# Tuning a nanobody against a Mycobacteriaceae thioesterase

The target, a thioesterase from Mycobacteriaceae (possibly one domain of it): MSGYWKAVEVAIPVNMHPVHINSFVTAEIHMLARRAGETVADVRIGAPREPRGDFIAWSASYLPARQMIPA

The starting nanobody, numbered sequentially along its chain: EVKLVESGGGLVQPGGSLRLSCAASGSNSNMLLMGWYRQTPGKQRDLVADILGEISIYYGDSVKGRFTISRDNTKNTVYLQMNSLKPEDTAVYYCYGIRSGARRYWGQGTQVTVSS

The predicted pose of the binder on its target:
Amino acid sequence: MSGYWKAVEVAIPVNMHPVHINSFVTAEIHMLARRAGETVADVRIGAPREPRGDFIAWSASYLPARQMIPA
Amino acid sequence: EVKLVESGGGLVQPGGSLRLSCAASGSNSNMLLMGWYRQTPGKQRDLVADILGEISIYYGDSVKGRFTISRDNTKNTVYLQMNSLKPEDTAVYYCYGIRSGARRYWGQGTQVTVSS
């Protein structure tokens, strides 16, 4: 089954203009996937959670592309 | 750590142009988002323009069509080309950046004055 979706949270500064949210979350997901040795096949942007100080945690998930694991 | 260094402010006549630059330096200084706020005395900082990567761009309504934001990611630098300047553009312009992990950084500010 293609149920390899990984749930993540991405911190967003409270004052970021909404036009950037999808792009910022996507960029953060690509960076964290890269640190885990993965590429990203798909991203789902979720919803904001309660603000914590200068940040809002934004829920999201991504589908890793397993073909990036070195042979 | 990360330091934002601004340049390009000054005094210009209405209708004139200025180009602001802001370079991010220091270890781990790669920014996801870079941009510009401006502030007049007694007011909050207003978002002028910002750019995420080289693709996601925002302009405030009062500057759209007159200002152009761009960046050179190889130099970790953002630029603001300000054309058709008006007296109401007079402000201190602050560079800002947002790094991975949502950490925010501010420059020292550079004065732009549009006056006859």

All structures and effects here are computed, not measured, and come from comparing predicted interfaces.

## 1. L32R/L52F

L32R/L52F has little or no predicted effect on affinity. In CDR1, L32 lies against target F24, E28 and M31; arginine gives up M31 but reaches A27 and forms a salt bridge with E28. In CDR2, F52 keeps leucine's contacts with target S23 and F24 and adds H20. The gains and losses may offset each other, and the starting design remains the parent.

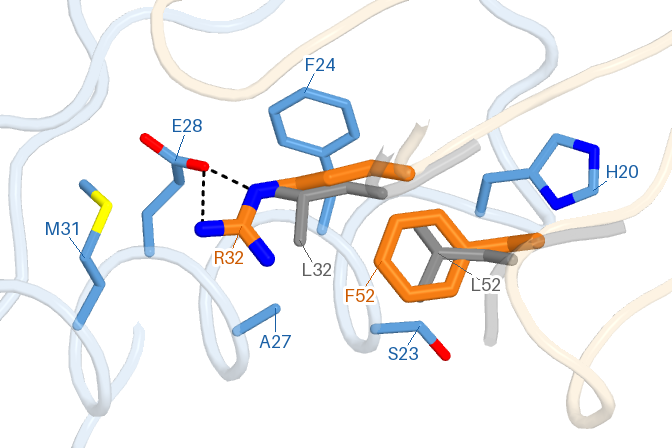
L32R/L52F beside target H20, F24 and E28, with old side chains gray, new ones orange and target residues blue. Here and below, any dashes link polar atoms that lie close in one sampled model; the text follows the consensus of the predictions, so the two can differ.

## 2. Y58L

The Y58L mutant is predicted to bind much worse than the parent. Y58, in CDR2, rests on target H17 and V19, and with leucine there the nanobody has no reliable placement. A branched side chain may be a poor stand-in for a flat ring against histidine.

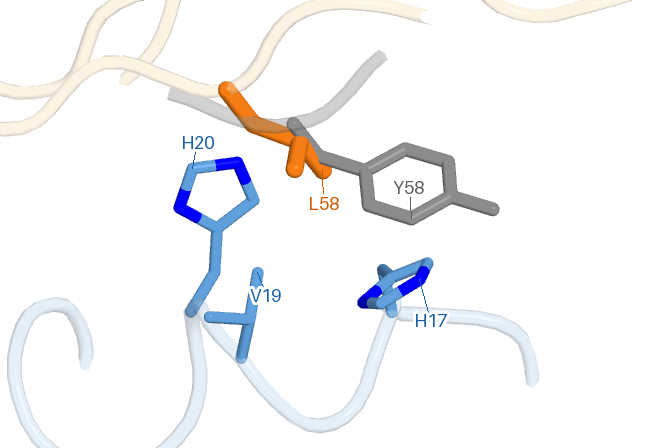
Y58L with target H17, V19 and H20.

## 3. D50T/G101L

Predicted binding strength for D50T/G101L is far below the parent's. D50 in CDR2 hydrogen-bonds to target H20, and the backbone of G101 in CDR3 does the same with target E28. The mutant finds no convincing pose. Threonine removes a carboxylate well suited to histidine, while leucine could restrict or crowd the loop, so either might be responsible.

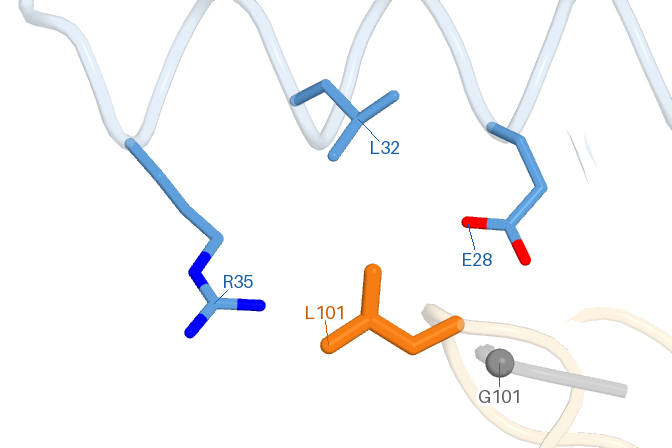
G101L near the target's E28, L32 and R35.

## 4. L32M

For L32M, essentially no effect on affinity is expected. Methionine keeps leucine's contacts with target F24, E28 and M31 and extends to A27. This part of the target helix seems to accept either hydrophobic side chain, and the parent keeps leucine.

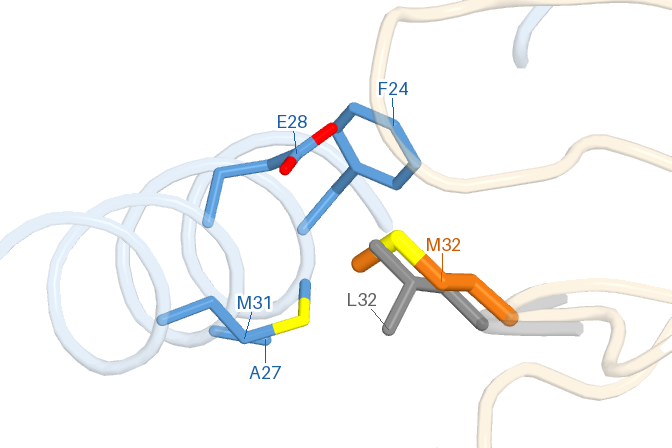
L32M against target F24, A27, E28 and M31.

## 5. S100R/R104Q

The S100R/R104Q mutant is modelled as a weaker binder, and its position on the target is uncertain. In the parent's CDR3, S100 hydrogen-bonds to target E28 and touches M31, while R104 lies on target P13 and pairs with D54. Glutamine cannot make that salt bridge, although the bulky arginine at 100 could also be at fault.

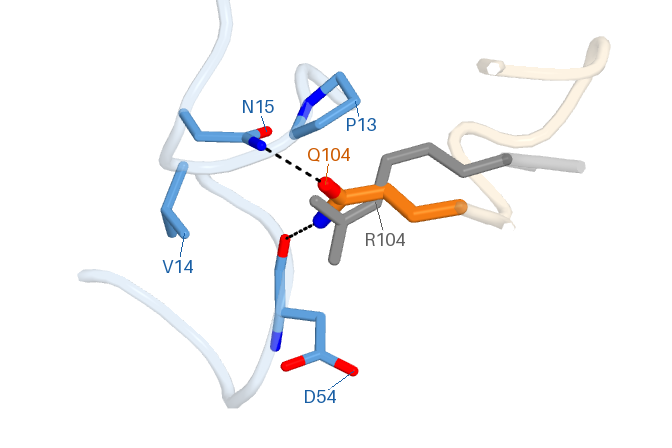
R104Q beside target P13, N15 and D54.

## 6. L32R/S56E

Binding strength for L32R/S56E is predicted to be higher than the parent's. R32 again trades target M31 for A27 and a salt bridge with E28. In CDR2, S56 hydrogen-bonds to target H20; the longer glutamate keeps that bond, leans on the histidine and also bonds to S23. Elsewhere, framework Y37 picks up the backbone of target N15, and binder I98 meets target M16.

Both new side chains plausibly suit their polar partners, but S56E is not tested alone, so the credit stays with the pair. This mutant becomes the parent.

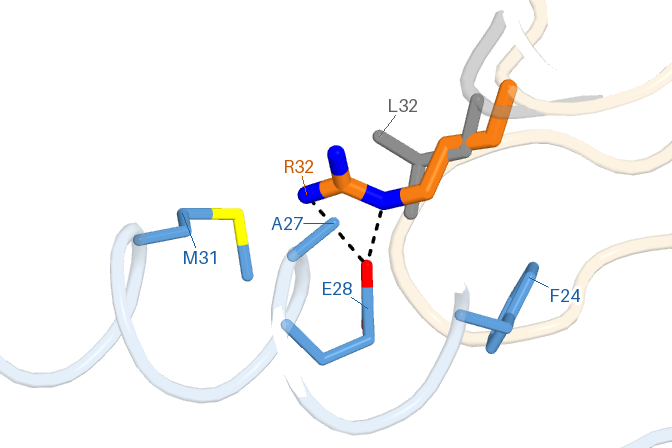
L32R with target F24, A27, E28 and M31.

## 7. L33S/Y58G

The predicted effect of L33S/Y58G on affinity is strongly detrimental, with no dependable pose. L33 in CDR1 covers target M16 and H20, and Y58 sits on target H17. Both substitutions strip away packing surface, and their effects cannot be separated.

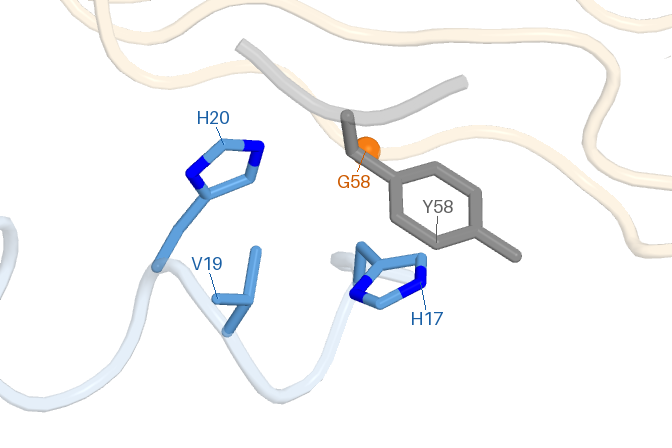
Y58G near target H17, V19 and H20.

## 8. D50E/A102N

The D50E/A102N mutant is expected to bind far more weakly and cannot be placed with confidence. Glutamate keeps D50's charge but may overshoot target H20. A102, in CDR3, nestles among target A11, I12, P13 and F55, a nonpolar patch that probably has little to offer a larger, polar asparagine.

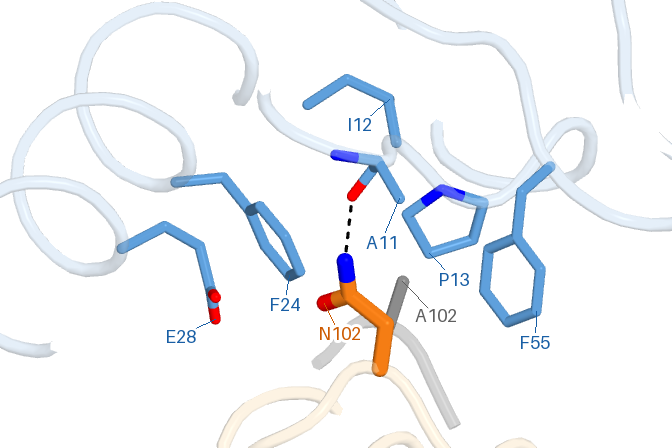
A102N among target A11, I12, P13 and F55.

## 9. L52I

Computed binding strength for L52I is far lower than for the parent. L52 lies across target H20, S23 and F24, yet its isomer yields no trustworthy complex. Since phenylalanine is accommodated in mutant 1, size is an unlikely cause. Isoleucine branches next to the backbone, which may fit this spot poorly.

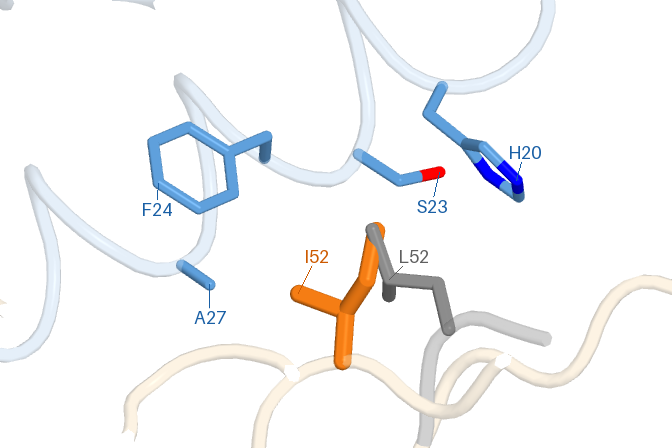
L52I facing target H20, S23 and F24.

## 10. D50Y/R104Y

D50Y/R104Y has a strongly harmful predicted effect on affinity, and the model cannot settle on a pose. In the parent, D50 bonds to target H20, while R104 bonds to target N15 and forms the salt bridge with D54. Tyrosine replaces each charge with a bulky neutral ring, and either swap could explain the drop.

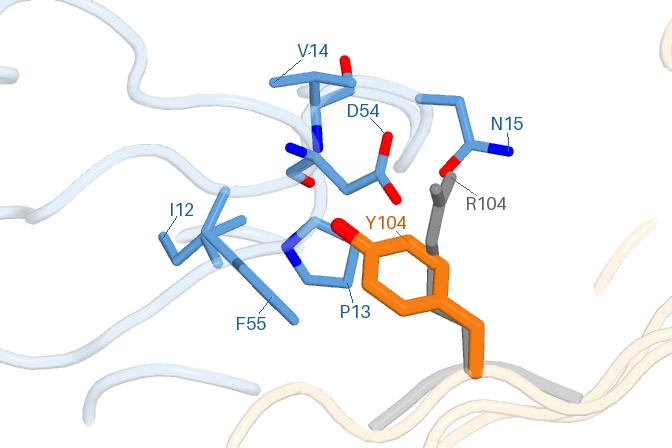
R104Y laid onto the parent's pose, with target P13, N15 and D54.

## 11. Y58L/S100Y

The Y58L/S100Y mutant is predicted to bind much more poorly, again without a credible placement. It gives up the ring on target H17 and the serine that bonds to target E28. Y58L is damaging by itself in mutant 2, so this says little about tyrosine at 100.

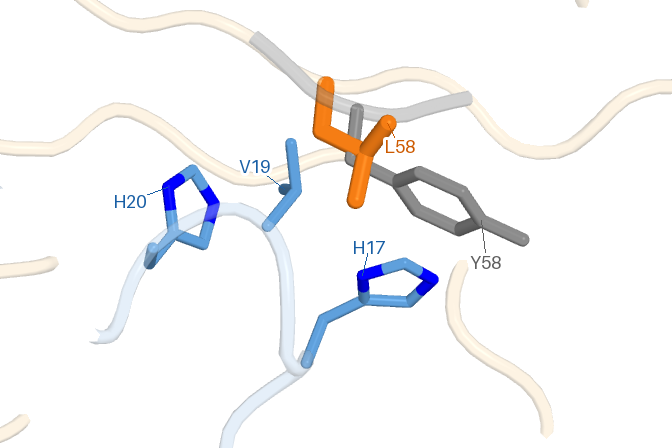
Y58L alongside target H17, V19 and H20.

## 12. R32K/A102G

Modelled binding strength for R32K/A102G falls far short of the parent's. Lysine keeps the salt bridge with target E28 and the contact with F24, but loses A27. Without alanine's methyl group, G102 only grazes target A11, P13, F24 and F55, and binder R104 loses its salt bridge with target D54. A loosened CDR3 is a plausible explanation, though lysine may contribute.

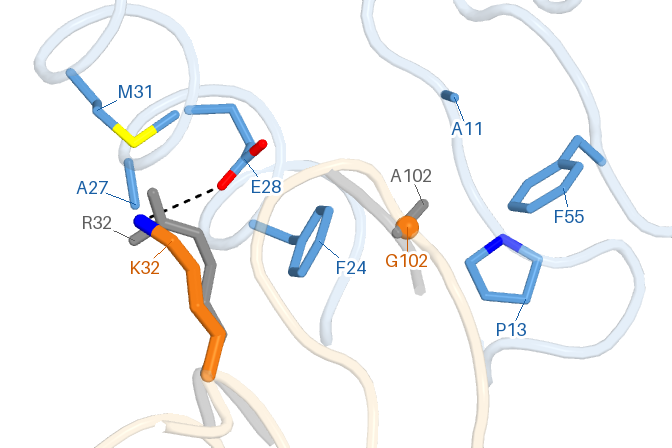
R32K/A102G with target A11, P13, F24, E28 and F55.

## 13. I98V/S100H

No appreciable effect on affinity is expected from I98V/S100H. In CDR3, valine holds on to target P13 and F24 but lets go of M16, and H100 exchanges serine's bond to target E28 for contact with M31. The links from binder Y37 to target N15 and from binder R104 to target D54 also disappear. The contacts do not explain why this costs so little. The parent stays as it is.

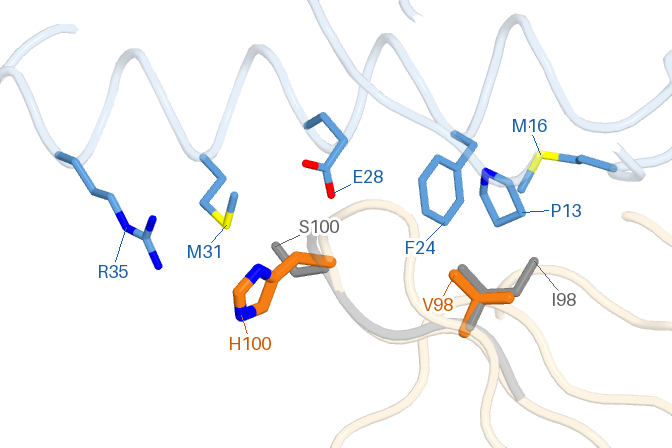
I98V/S100H near target P13, M16, F24, E28 and M31.

## 14. S100F/A102L

The S100F/A102L mutant is modelled as a much weaker binder with no well-defined pose. Phenylalanine cannot take over serine's bond to target E28, but mutant 13 loses that bond at little cost. Suspicion therefore leans toward leucine overfilling the space by target A11, P13 and F55, though neither substitution is isolated.

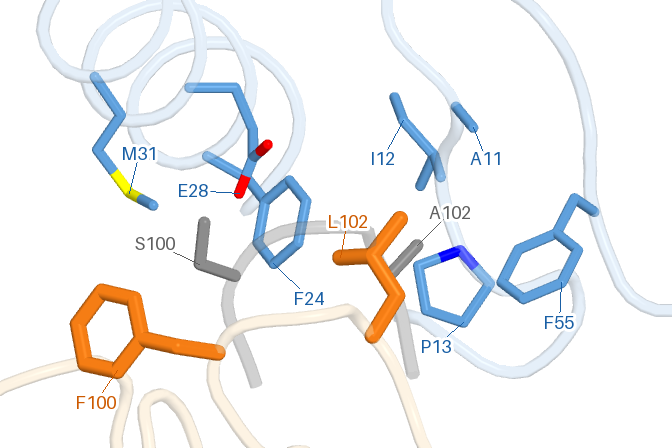
S100F/A102L with target A11, P13, E28, M31 and F55.

## 15. E56Q/A102Y

Predicted binding strength for E56Q/A102Y is far beneath the parent's, and the placement is unreliable. Glutamine could in principle still bond to target H20 and S23, though without glutamate's charge. Tyrosine is the more drastic change, and may be too large for alanine's niche beside target P13 and F55.

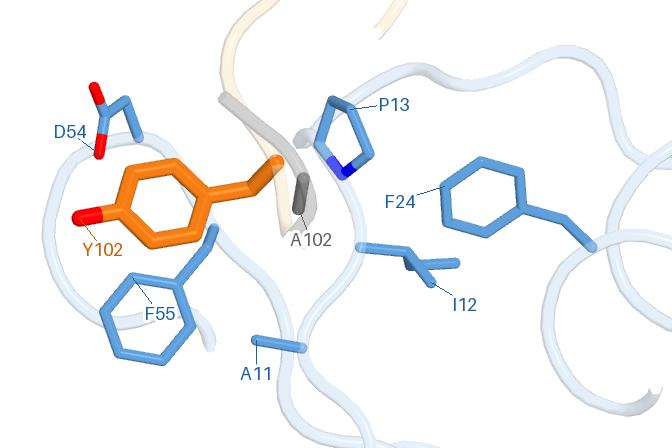
A102Y by target A11, P13, F24 and F55.

## 16. L33I/L52F

The predicted effect of L33I/L52F on affinity is beneficial. I33 keeps leucine's contacts with target M16 and H20 and adds F24. F52 touches the same target H20, S23 and F24 as L52, but with an aromatic face. Together they may fit more snugly around the target's histidine and phenylalanine rings. L52F brings no clear gain in mutant 1, but the background differs, so I33 cannot claim sole credit. Both pass into the new parent.

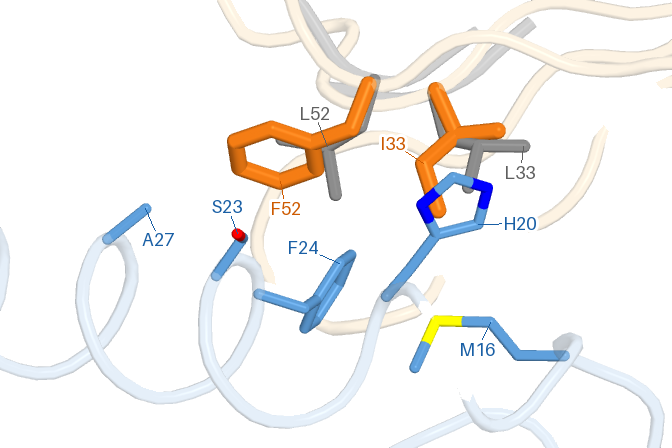
L33I/L52F against target M16, H20, S23 and F24.

## 17. I98V

The I98V mutant is expected to bind about as well as the parent. As before, valine keeps target P13 and F24 and loses M16, and this time binder R104 drops its hydrogen bond to target N15. Reaching M16 from here appears dispensable. The parent retains isoleucine.

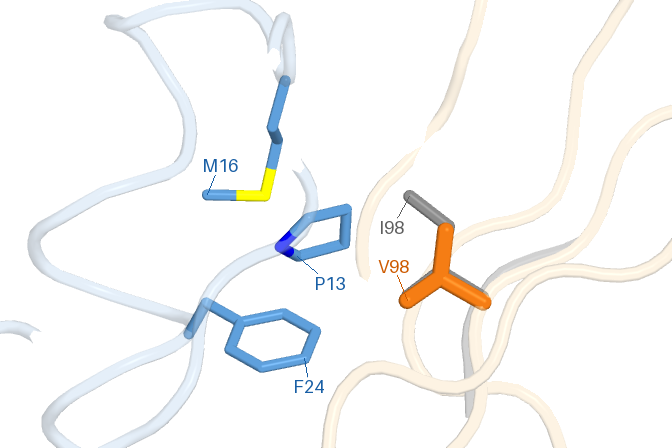
I98V with target P13, M16 and F24.

## 18. Y58P

Computed binding strength for Y58P is much lower than the parent's. Tyrosine rests on target H17, whereas proline makes no consistent contact. Binder I57 and Y59 now meet target V19 and H17 respectively, and E56 loses its hold on target H20 and S23. Proline probably distorts this stretch of CDR2 as well as removing the aromatic ring.

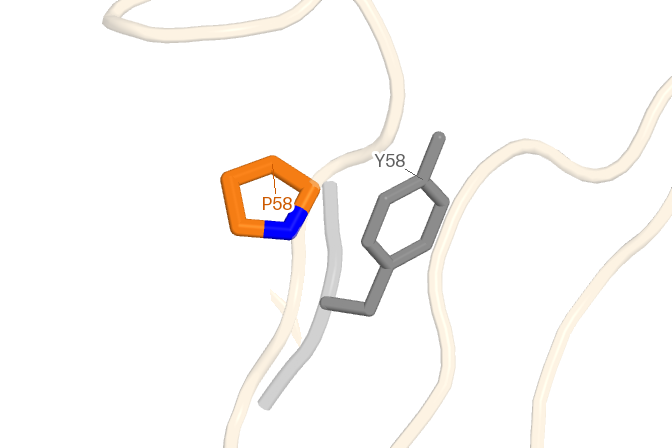
Y58P with the parent laid onto the new pose, where no target residue is close enough to be drawn.

## 19. I98L

For I98L, the predicted effect on affinity is favorable. Leucine stays on target P13 and F24 and, like valine, leaves M16. Binder Y37 and Y96 gain hydrogen bonds to target N15, while binder I33 loses target F24 and A102 loses target I12 and P13. Valine brings no such improvement, so leucine's shape may let the nanobody settle better against the N15 loop. The substitution is kept.

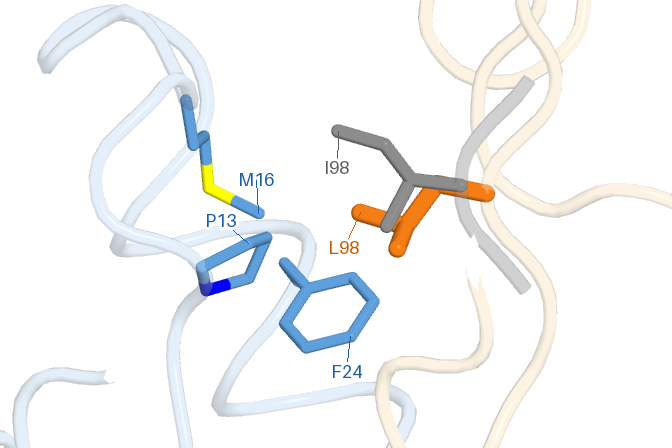
I98L beside target P13, M16 and F24.

## What this target wants

The best design carries L32R/L33I/L52F/S56E/I98L. It has a confidently modelled interface and is predicted to bind far better than the starting nanobody.

Its sequence: EVKLVESGGGLVQPGGSLRLSCAASGSNSNMRIMGWYRQTPGKQRDLVADIFGEIEIYYGDSVKGRFTISRDNTKNTVYLQMNSLKPEDTAVYYCYGLRSGARRYWGQGTQVTVSS

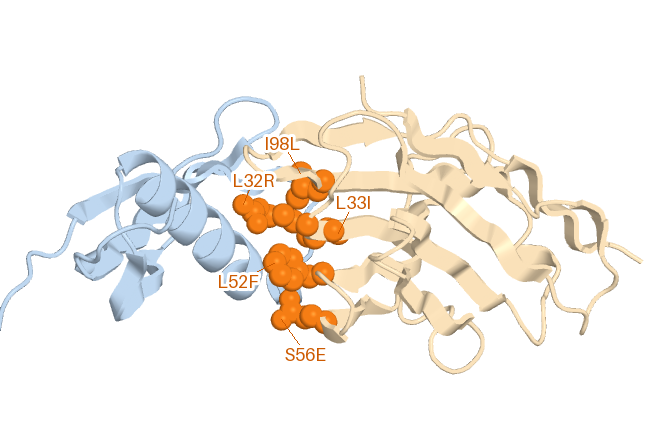
The final complex, with the target pale blue, the binder pale orange and side chains that differ from the start as orange spheres.

The predictions favor hydrophobic packing around target H20 and F24: isoleucine at binder position 33, phenylalanine at 52 and leucine at 98. Shape matters as much as greasiness, since swapping leucine for isoleucine is very costly at 52, while the reverse swap helps at 98. Target H17 appears to want the ring of binder Y58.

Around that packing, the favored design supplies matched polar partners. Binder D50 and E56 bond to target H20, with E56 also reaching S23. R32 and the G101 backbone engage target E28, R104 pairs with target D54, and Y37, Y96 and R104 bond to target N15. The patch at target A11 and F55 seems best served by a small alanine at 102, while positions 32 and 100 allow some variety.

The predictions argue against isoleucine at 52 and against leucine or proline at 58. They also discourage replacing D50, G101, A102 or R104: every mutant that does so fares worse, although each carries a second substitution that may share the blame.